The target is a bacterial polymerase nucleotidyl transferase domain-containing protein.

Target sequence: MKKTPNISLKEIEKYSREIAEKFHPEQIILFGSHAYGEATPDSDVDLLVVMEFVGRPVDKSYEIRRSTKSPFPLDLLVRRPSDLQRRIELGDFFLKEIMERGKVLL

Starting nanobody, numbered sequentially rather than by an antibody scheme: QVQLVESGGGLVQVGGSLRLSCVVSGSTFSDYFVGWYRQAPGKRREMVADIFPDGDTQYAGSVKGRFTISRDNAKKTSYLQMNNVKPEDTGVYYCRLINERGYWGQGTQVTVSS

Predicted complex (target, then binder):
Amino acid sequence: MKKTPNISLKEIEKYSREIAEKFHPEQIILFGSHAYGEATPDSDVDLLVVMEFVGRPVDKSYEIRRSTKSPFPLDLLVRRPSDLQRRIELGDFFLKEIMERGKVLL
Amino acid sequence: QVQLVESGGGLVQVGGSLRLSCVVSGSTFSDYFVGWYRQAPGKRREMVADIFPDGDTQYAGSVKGRFTISRDNAKKTSYLQMNNVKPEDTGVYYCRLINERGYWGQGTQVTVSS
């Protein structure tokens, strides 16, 4: 009986390079279960893309999704560097955990 | 609480048709991206079709031309019309509601028989 394998870091890095080539972000950070050693085969891939952009973060996330082909279920957060820094200074625990425990891919 | 309920699965013969529905409650809908995924035994979930808030769609190559994703914002519902089904279409079909992060439904089984 074969077990379904987890999504590999190599696959995640390959997809992240496609984002990097098309959007030139300052950072791409893997967070969540794939970064913290808790992944299962059903775990989504969680990425934070740090870059400059105009408009709403969710719209930039849709633009990246539209322009790339994720081979796995993807959670994709996009944040400006200044907004990320400001939220962390205000005590945003979610973003602090990403920056403390996340795996920088770019 | 956001809930997604897939329905419409079942047994279908090769070459047949089936329509899946995904009804969303506990959230807004019209500004969300909707995805359909499927999972065959022993395999990972794979993308089938996506529909953006503006109605643009994307399809996996294996289903393009045979499946159609749609949405009805007033009913907070996405549909997956499956035509000319093949044995490799067998699996559990999940819908996913996404803005930056996503919610999953429980899935509905589709079994294609010869």
């Amino acid at each position: 009986m074969k077990k379904t394998p987890n999504i590999s870091l190599k696959e995640i890095e390959k997809y992240s390079r496609e984002i990097a080539e098309k959007f030139h972000p300052e950072q791409i950070i893997l967070f969540g279960s794939h970064a913290y050693g808790e992944a299962t085969p059903d775990s989504d891939v969680d990425l934070l893309v740090v870059m400059e952009f105009v408009g709403r973060p969710v719209d930039k996330s849709y633009e990246i999704r539209r322009s790339t082909k994720s081979p796995f279920p993807l959670d994709l957060l996009v944040r400006r560097p200044s907004d990320l820094q400001r939220r962390i200074e205000l005590g945003d625990f979610f973003l602090k955990e990403i920056m403390e425990r996340g795996k920088v891919l770019l | 609480q956001v809930q997604l309920v897939e329905s419409g699965g079942g047994l279908v013969q090769v070459g047949g048709s089936l329509r899946l529905s995904c009804v969303v409650s506990g959230s807004t809908f019209s500004d969300y991206f909707v995805g359909w995924y499927r999972q065959a035994p022993g395999k990972r979930r794979e993308m089938v079709a996506d529909i953006f808030p503006d109605g643009d769609t994307q399809y996996a190559g294996s289903v393009k031309g045979r499946f159609t994703i749609s949405r009805d914002n007033a009913k907070k519902t996405s549909y997956l019309q499956m035509n000319n089904v093949k044995p490799e279409d067998t699996g559990v079909y999940y819908c996913r509601l996404i803005n930056e992060r996503g919610y999953w439904g429980q899935g509905t089984q589709v079994t294609v028989s010869s």

Every structure and outcome here is a computed prediction, with no affinity measurement behind it.

Would changing the binder's arginine 101 to aspartate improve it? This CDR3 arginine lies against the target's Asp75, Leu77 and Phe94 and forms a salt bridge with Asp75. Probably not; predicted binding is far worse, and the starting design remains the incumbent, the best so far. The variant has no reliable docked structure, but a negative charge beside the target's Asp75 would plausibly turn attraction into repulsion.

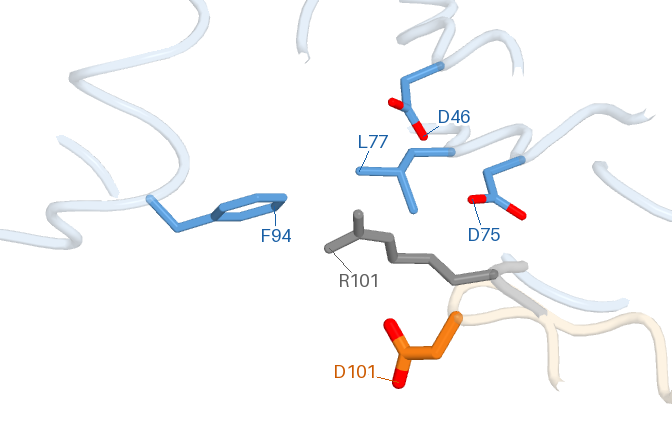
Arginine 101 to aspartate near the target's Asp46, Asp75, Leu77 and Phe94, with the old side chain gray, the new one orange and target residues blue. Only one of the repeated predictions is pictured each time, with dashes for its possible hydrogen bonds; the text goes by what most predictions agree on, which may be fewer bonds.

Would isoleucine 98 to threonine compromise the binder's hold? In CDR3, Ile98 hydrogen-bonds through its backbone to the target's Tyr62. Unlikely; the hold is predicted to tighten, and this variant becomes the incumbent. Thr98 keeps that bond, and the binder's Phe33 gains a backbone bond to Tyr62 too. The binder's Gln58 and Arg96 settle against the target's Lys69 and Pro73, respectively, while its Arg101 loses the Asp75 salt bridge and its Glu100 loses a bond to Val78. A smaller, more polar side chain may let the loops seat better.

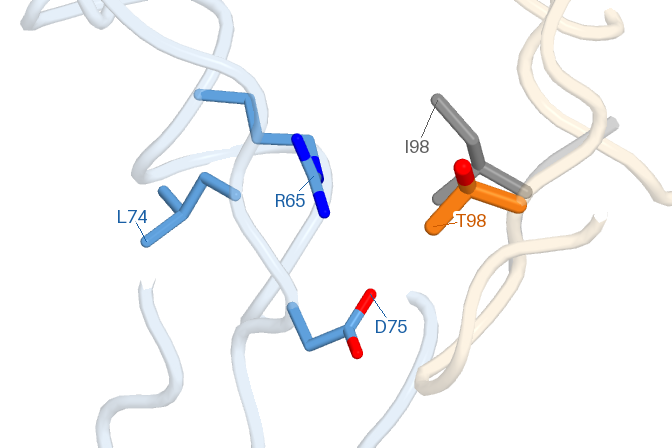
Isoleucine 98 to threonine, with the target's Arg65, Leu74 and Asp75.

How would the binder fare with threonine 28 to isoleucine, glutamine 58 to asparagine and asparagine 99 to arginine? Thr28 in CDR1 has no lasting contact, Gln58 in CDR2 bonds to the target's Arg66 backbone and rests on Lys69, and Asn99 in CDR3 grazes the target's Val58, Ser61 and Tyr62. It would likely be on par with the incumbent, which stays. Ile28 remains unengaged, Asn58 hydrogen-bonds to the target's Lys69, and Arg99 meets the target's Val58 but approaches its like-charged Arg56. Small gains and losses may cancel.

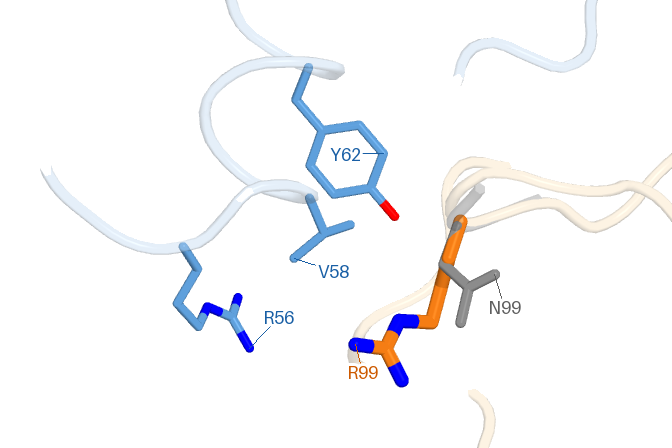
Asparagine 99 to arginine, with the target's Arg56, Val58 and Tyr62.

What does phenylalanine 52 to leucine do to the interaction? This CDR2 ring sits against the target's Tyr62, Arg65 and Arg66. The interaction is predicted to loosen greatly, so the replacement is dropped. Leu52 still reaches Tyr62 and Arg66 but misses Arg65, and the binder's Phe33 and Thr98 lose their backbone bonds to Tyr62. A broad aromatic face suits tyrosine and arginine neighbors, and leucine probably cannot brace this patch as well.

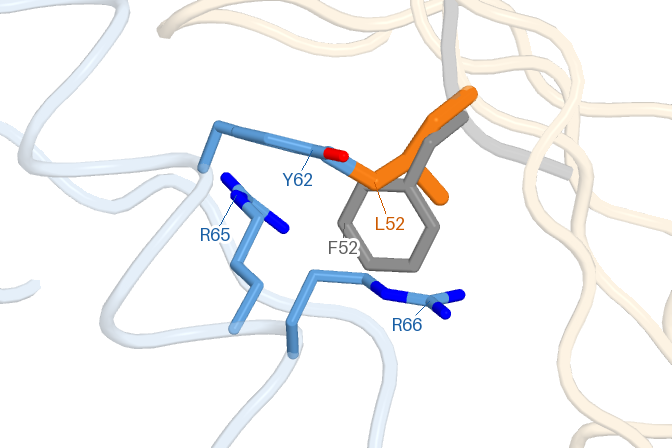
Phenylalanine 52 to leucine, with the target's Tyr62, Arg65 and Arg66.

Is a variant with aspartate 56 to tyrosine, arginine 96 to asparagine and glutamate 100 to tyrosine predicted to bind more tightly or more loosely? The binder's Asp56, in CDR2, pairs with the target's Arg66. In CDR3, Arg96 forms salt bridges with the target's Asp44 and Asp75, while Glu100 pairs with Arg79, touches Val58 and Leu77, and bonds backbone to backbone with Leu76. Predicted binding is far looser, and the incumbent stands. No dependable binding arrangement emerges. Removing so many complementary charges is a likely cause, though the blame cannot be divided.

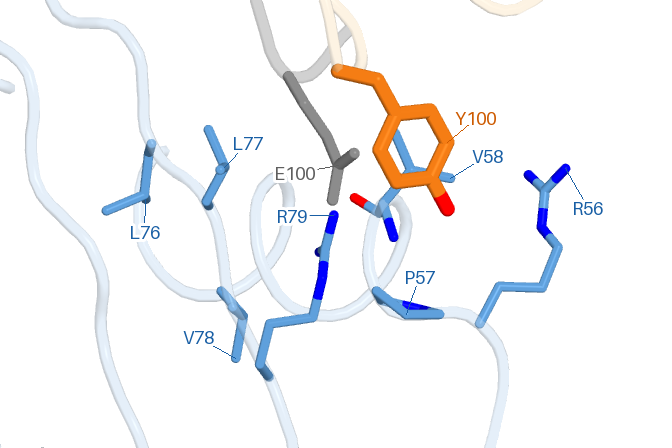
Glutamate 100 to tyrosine, laid onto the incumbent's pose, with the target's Arg56, Pro57, Val58, Leu76, Leu77, Val78 and Arg79.

Would arginine 96 to tyrosine, by itself, make the binder better? Besides its salt bridges, Arg96 touches the target's Pro73 and bonds to the Leu74 backbone, although it lies near the like-charged Arg65. Probably not; the variant looks far worse and is set aside. Tyr96 hydrogen-bonds to the target's Leu74 backbone and Asp75, and the binder's Thr98 gains a bond to Asp75 while losing the one to Tyr62. Neutral hydrogen bonds seem a poor substitute for a positive charge between the target's aspartates.

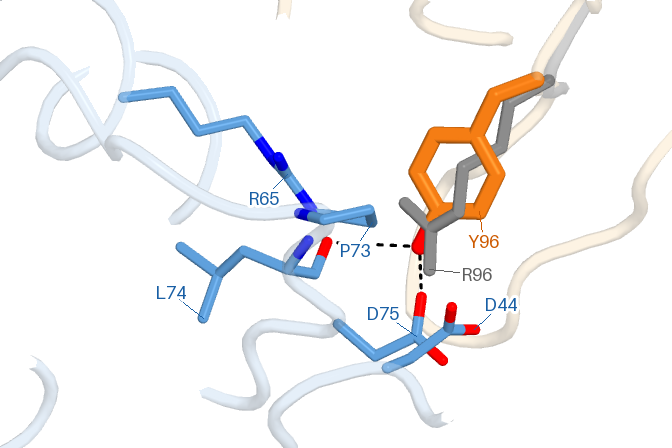
Arginine 96 to tyrosine, with the target's Asp44, Arg65, Pro73, Leu74 and Asp75.

Would arginine 96 to histidine, threonine 98 to asparagine and glutamate 100 to aspartate weaken the predicted hold? These CDR3 residues engage, in turn, the target's Asp44 and Asp75, its Tyr62, and its Leu76, Leu77 and Arg79. Yes, likely by a wide margin, so the incumbent is kept. The model finds no convincing placement for this variant. Histidine is shorter than arginine and mostly uncharged, and aspartate has less reach than glutamate, so the charge pairs may fail on both sides of the loop.

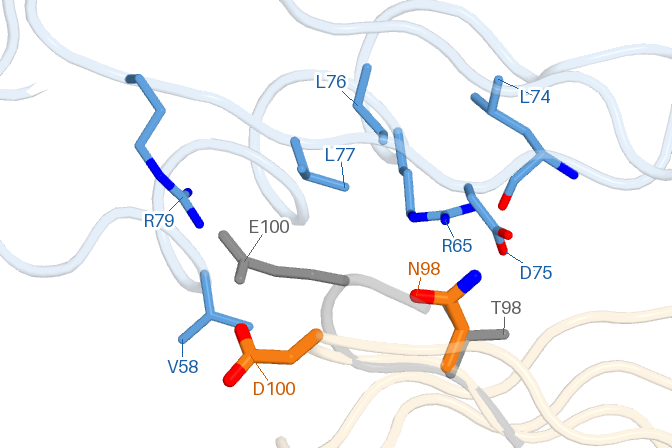
Glutamate 100 to aspartate and threonine 98 to asparagine, laid onto the incumbent's pose, with the target's Val58, Arg65, Leu74, Asp75, Leu76, Leu77 and Arg79.

Were the binder to carry tyrosine 32 to methionine, asparagine 99 to aspartate and glutamate 100 to tyrosine, how would it compare? Tyr32 in CDR1 and Asn99 only brush the target around Tyr62, whereas Glu100 engages its Val58, Leu76, Leu77 and Arg79. It would likely fare far worse, and it is not kept. Met32 and Asp99 remain marginal. Tyr100 lies against the target's Leu77 and Phe94 but gives up the Arg79 salt bridge and the Leu76 backbone bond. That exchange is the leading suspect, although it is not tested alone.

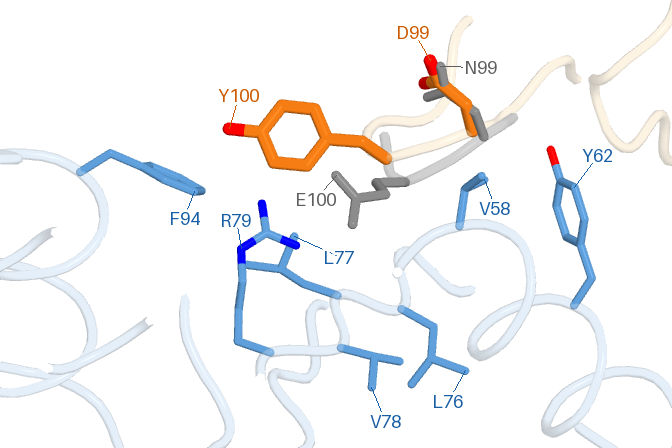
Glutamate 100 to tyrosine and asparagine 99 to aspartate, with the target's Val58, Tyr62, Leu76, Leu77, Val78, Arg79 and Phe94.

What does arginine 96 to glutamine do to the interaction? The arginine spans the target's Asp44 and Asp75 and contacts Pro73 and Leu74. Predicted binding loosens sharply, leaving the incumbent in place. Gln96 only skims those same residues. Since both glutamine and tyrosine fall short as lone replacements, polarity appears insufficient here, and the site probably needs arginine's charge and reach.

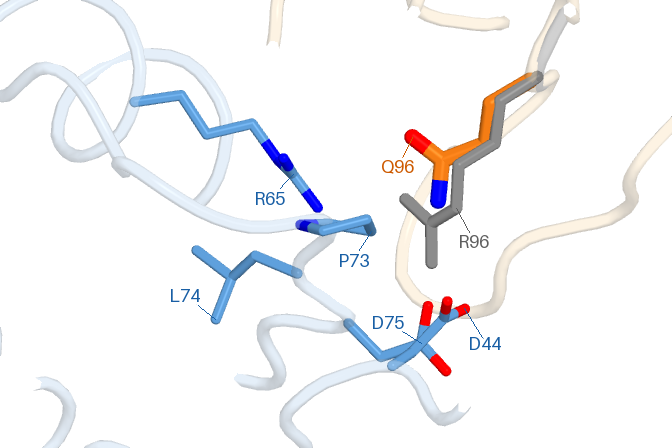
Arginine 96 to glutamine, with the target's Asp44, Arg65, Pro73, Leu74 and Asp75.

Is modelled binding tighter or looser with tyrosine 32 to histidine, proline 53 to tyrosine and arginine 96 to tyrosine? Tyr32 grazes the target's Tyr62, Pro53 in CDR2 presses against it, and Arg96 pairs with the target's Asp44 and Asp75. It is expected to be much looser, and the incumbent stays. There is no trustworthy pose to inspect. Tyr96 is already very costly alone, so this result says little about the other two replacements.

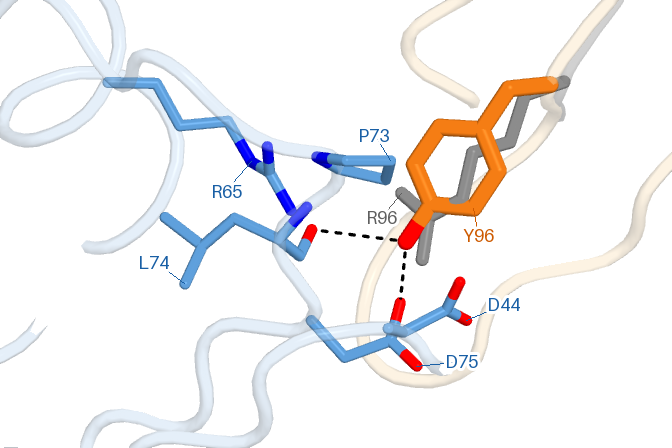
Arginine 96 to tyrosine, shown with the target's Asp44, Arg65, Pro73, Leu74 and Asp75.

Would phenylalanine 33 to tyrosine, threonine 98 to serine and asparagine 99 to arginine make a better binder? Phe33 in CDR1 rests on the target's Tyr62 and Arg65, both it and Thr98 make backbone bonds to Tyr62, and Asn99 is peripheral. Probably not; predicted binding looks unchanged, and none is adopted. Tyr33 preserves the ring's contacts, Ser98 keeps its bond and adds one to the target's Arg65, and Arg99 again meets the target's Val58 near Arg56. Keeping an aromatic at 33 and a small hydroxyl at 98 probably preserves the fit.

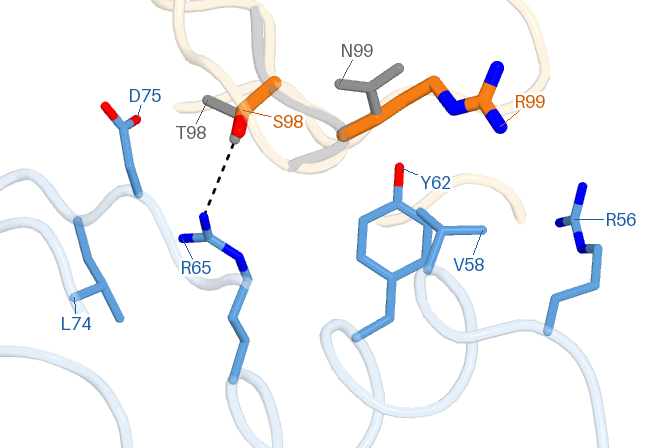
Threonine 98 to serine and asparagine 99 to arginine, with the target's Arg56, Val58, Tyr62, Arg65, Leu74 and Asp75.

Would tyrosine 32 to histidine, threonine 98 to tyrosine and glutamate 100 to glycine compromise the hold? Tyr32 skims the target's Tyr62, Thr98 bonds to it, and Glu100 grips the target's Leu76, Leu77 and Arg79. Yes, the predicted loss is large, and the variant is discarded. His32 stays marginal, and Tyr98 adds contacts with the target's Tyr62, Arg65, Asp75 and Leu76. However, Gly100 hardly touches the target, and the binder's Gly102 loses its backbone bond to Asp75. Bulk at 98 and flexibility at 100 may unsettle the loop despite the added contacts.

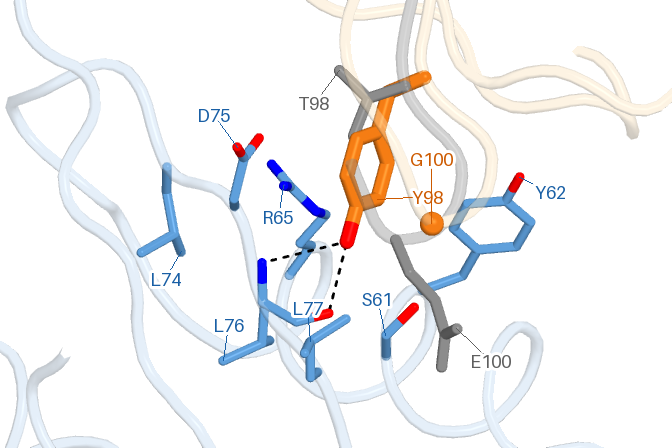
Threonine 98 to tyrosine and glutamate 100 to glycine, with the target's Ser61, Tyr62, Arg65, Leu74, Asp75, Leu76 and Leu77.

How would the binder fare with tyrosine 32 to lysine, proline 53 to methionine and glycine 102 to glutamate? Tyr32 lightly touches the target's Tyr62, Pro53 rests on it, and Gly102 in CDR3 bonds through its backbone to the target's Asp75. Likely far worse than the incumbent, which is retained. The binder docks differently, with Met53 on the target's Leu90, Glu102 grazing Phe93 and Lys32 unengaged. An acid beside Asp75 and the loss of proline's compact ring could each disfavor the original pose.

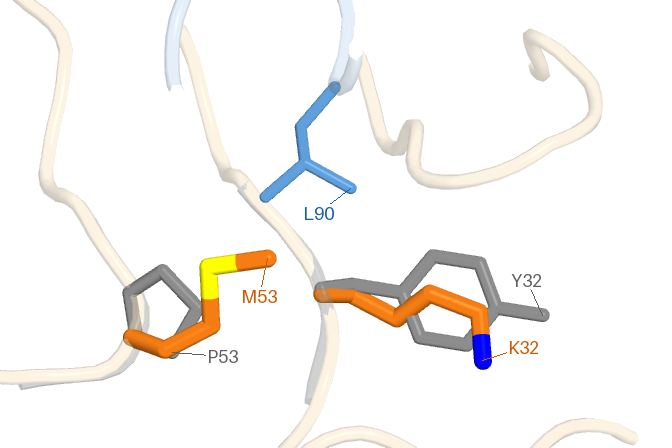
Proline 53 to methionine and tyrosine 32 to lysine, with the old binder laid onto the new pose and the target's Leu90 drawn.

What do glutamine 58 to lysine, asparagine 99 to arginine and arginine 101 to isoleucine do to the interaction? Gln58 contacts the target's Arg66 backbone and Lys69, Asn99 brushes the target's Val58, Ser61 and Tyr62, and Arg101 now only grazes its Asp75. They are predicted to tighten it, and this variant becomes the incumbent. Lys58 hydrogen-bonds to the backbone of the target's Arg65, Arg66 and Thr68, plausibly capping a helix end. Ile101 fits against the target's Asp75 and Leu77, Arg99 meets its Val58, and the binder's framework Gly42 gains a bond to the target's Thr4. Arg99 appears in earlier variants without a gain, which points toward Lys58 or Ile101, but neither is isolated.

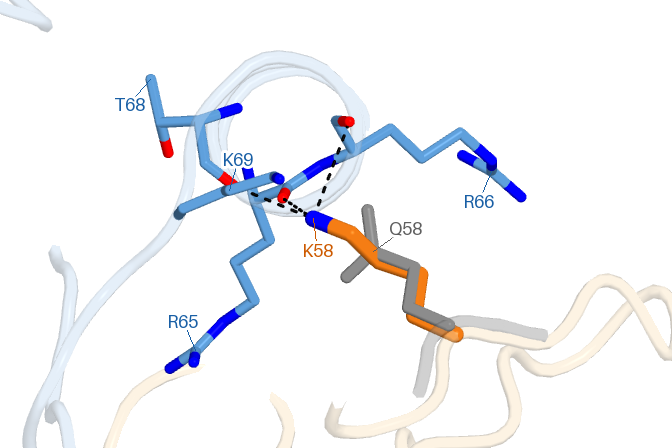
Glutamine 58 to lysine, with the target's Arg65, Arg66, Thr68 and Lys69.

Does arginine 99 to methionine make computed binding tighter or looser? The binder's Arg99 lies on the target's Val58, close to the positive charge of its Arg56. Neither; it is predicted to bind about as well, so Arg99 stays. Met99 keeps the Val58 contact without the like-charge pairing. That repulsion is therefore probably mild, and the position appears tolerant.

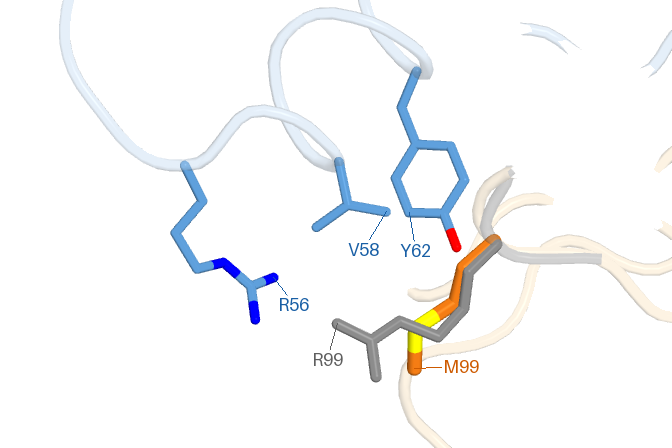
Arginine 99 to methionine, with the target's Arg56, Val58 and Tyr62.

Would tyrosine 32 to tryptophan improve the binder? Tyr32 makes only glancing contact with the target's Tyr62. Probably not; the prediction is essentially unchanged, and the incumbent stands. Trp32 touches Tyr62 just as lightly, which suggests that this side chain is poorly placed to turn extra size into useful contact.

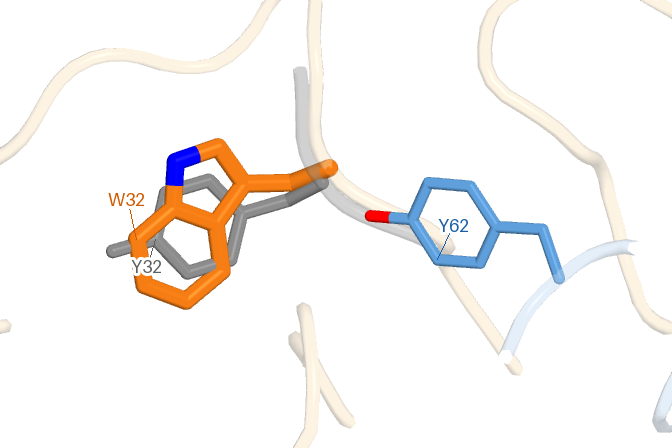
Tyrosine 32 to tryptophan, with the target's Tyr62.

Would aspartate 54 to glutamate, aspartate 56 to glycine and glutamate 100 to valine weaken the modelled hold? Both CDR2 aspartates form salt bridges with the target's Arg66, while Glu100 pairs with its Arg79 and contacts Leu76 and Leu77. Yes, probably severely, and the variant is not kept. Glu54 bonds to the target's Tyr62 instead, and Gly56 loses contact. Val100 keeps the Leu76 backbone bond and touches the target's Val58, Arg65 and Leu77, but cannot pair with Arg79. The binder's Phe33 and Thr98 also lose their bonds to Tyr62. The missing salt bridges offer the simplest explanation, though their separate costs are unknown.

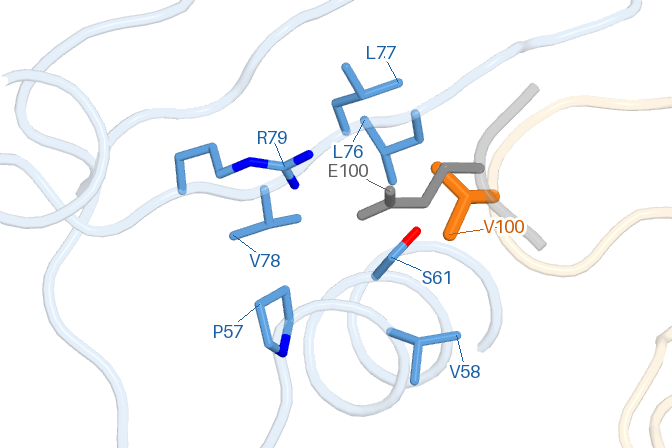
Glutamate 100 to valine, with the target's Pro57, Val58, Ser61, Leu76, Leu77, Val78 and Arg79.

The best design overall carries glutamine 58 to lysine, isoleucine 98 to threonine, asparagine 99 to arginine and arginine 101 to isoleucine. It is predicted to bind far better than the starting nanobody, with a confidently modelled interface.

Final sequence: QVQLVESGGGLVQVGGSLRLSCVVSGSTFSDYFVGWYRQAPGKRREMVADIFPDGDTKYAGSVKGRFTISRDNAKKTSYLQMNNVKPEDTGVYYCRLTREIGYWGQGTQVTVSS

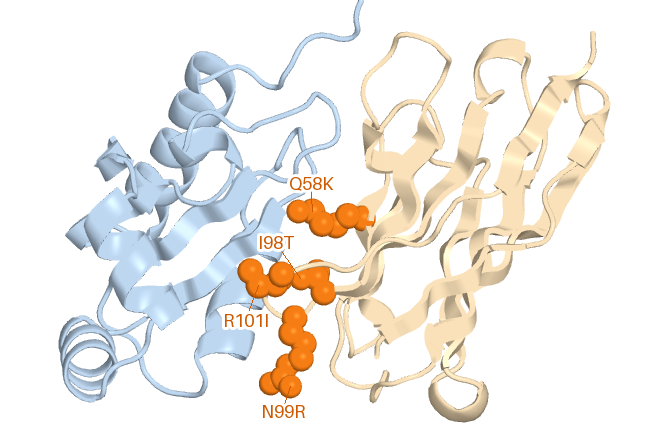
The whole final complex, with the target pale blue, the binder pale orange and the side chains that differ from the start as orange spheres.

For this target, the predictions favor a binder that covers the helical patch at Tyr62, Arg65 and Arg66 while laying CDR3 along the strand from Leu74 to Arg79. The clearest preferences are for the binder's Arg96, between the target's Asp44 and Asp75, and its Phe52, against the helix. They also favor an aromatic at binder position 33 and a small hydroxyl side chain at 98. On evidence from combined replacements, they support the binder's Asp54 and Asp56 facing the target's Arg66, Glu100 facing Arg79, Lys58 at the helix end and Ile101 against Leu77. Binder positions 32 and 99 appear to offer some freedom but little gain.

The predictions argue against neutralizing binder position 96, trading the ring at 52 for leucine, or placing an acid at 101 near the target's Asp75. With less certainty, they discourage an acid at 102, bulk at 53 or 98, and giving up the binder's salt bridges for extra packing.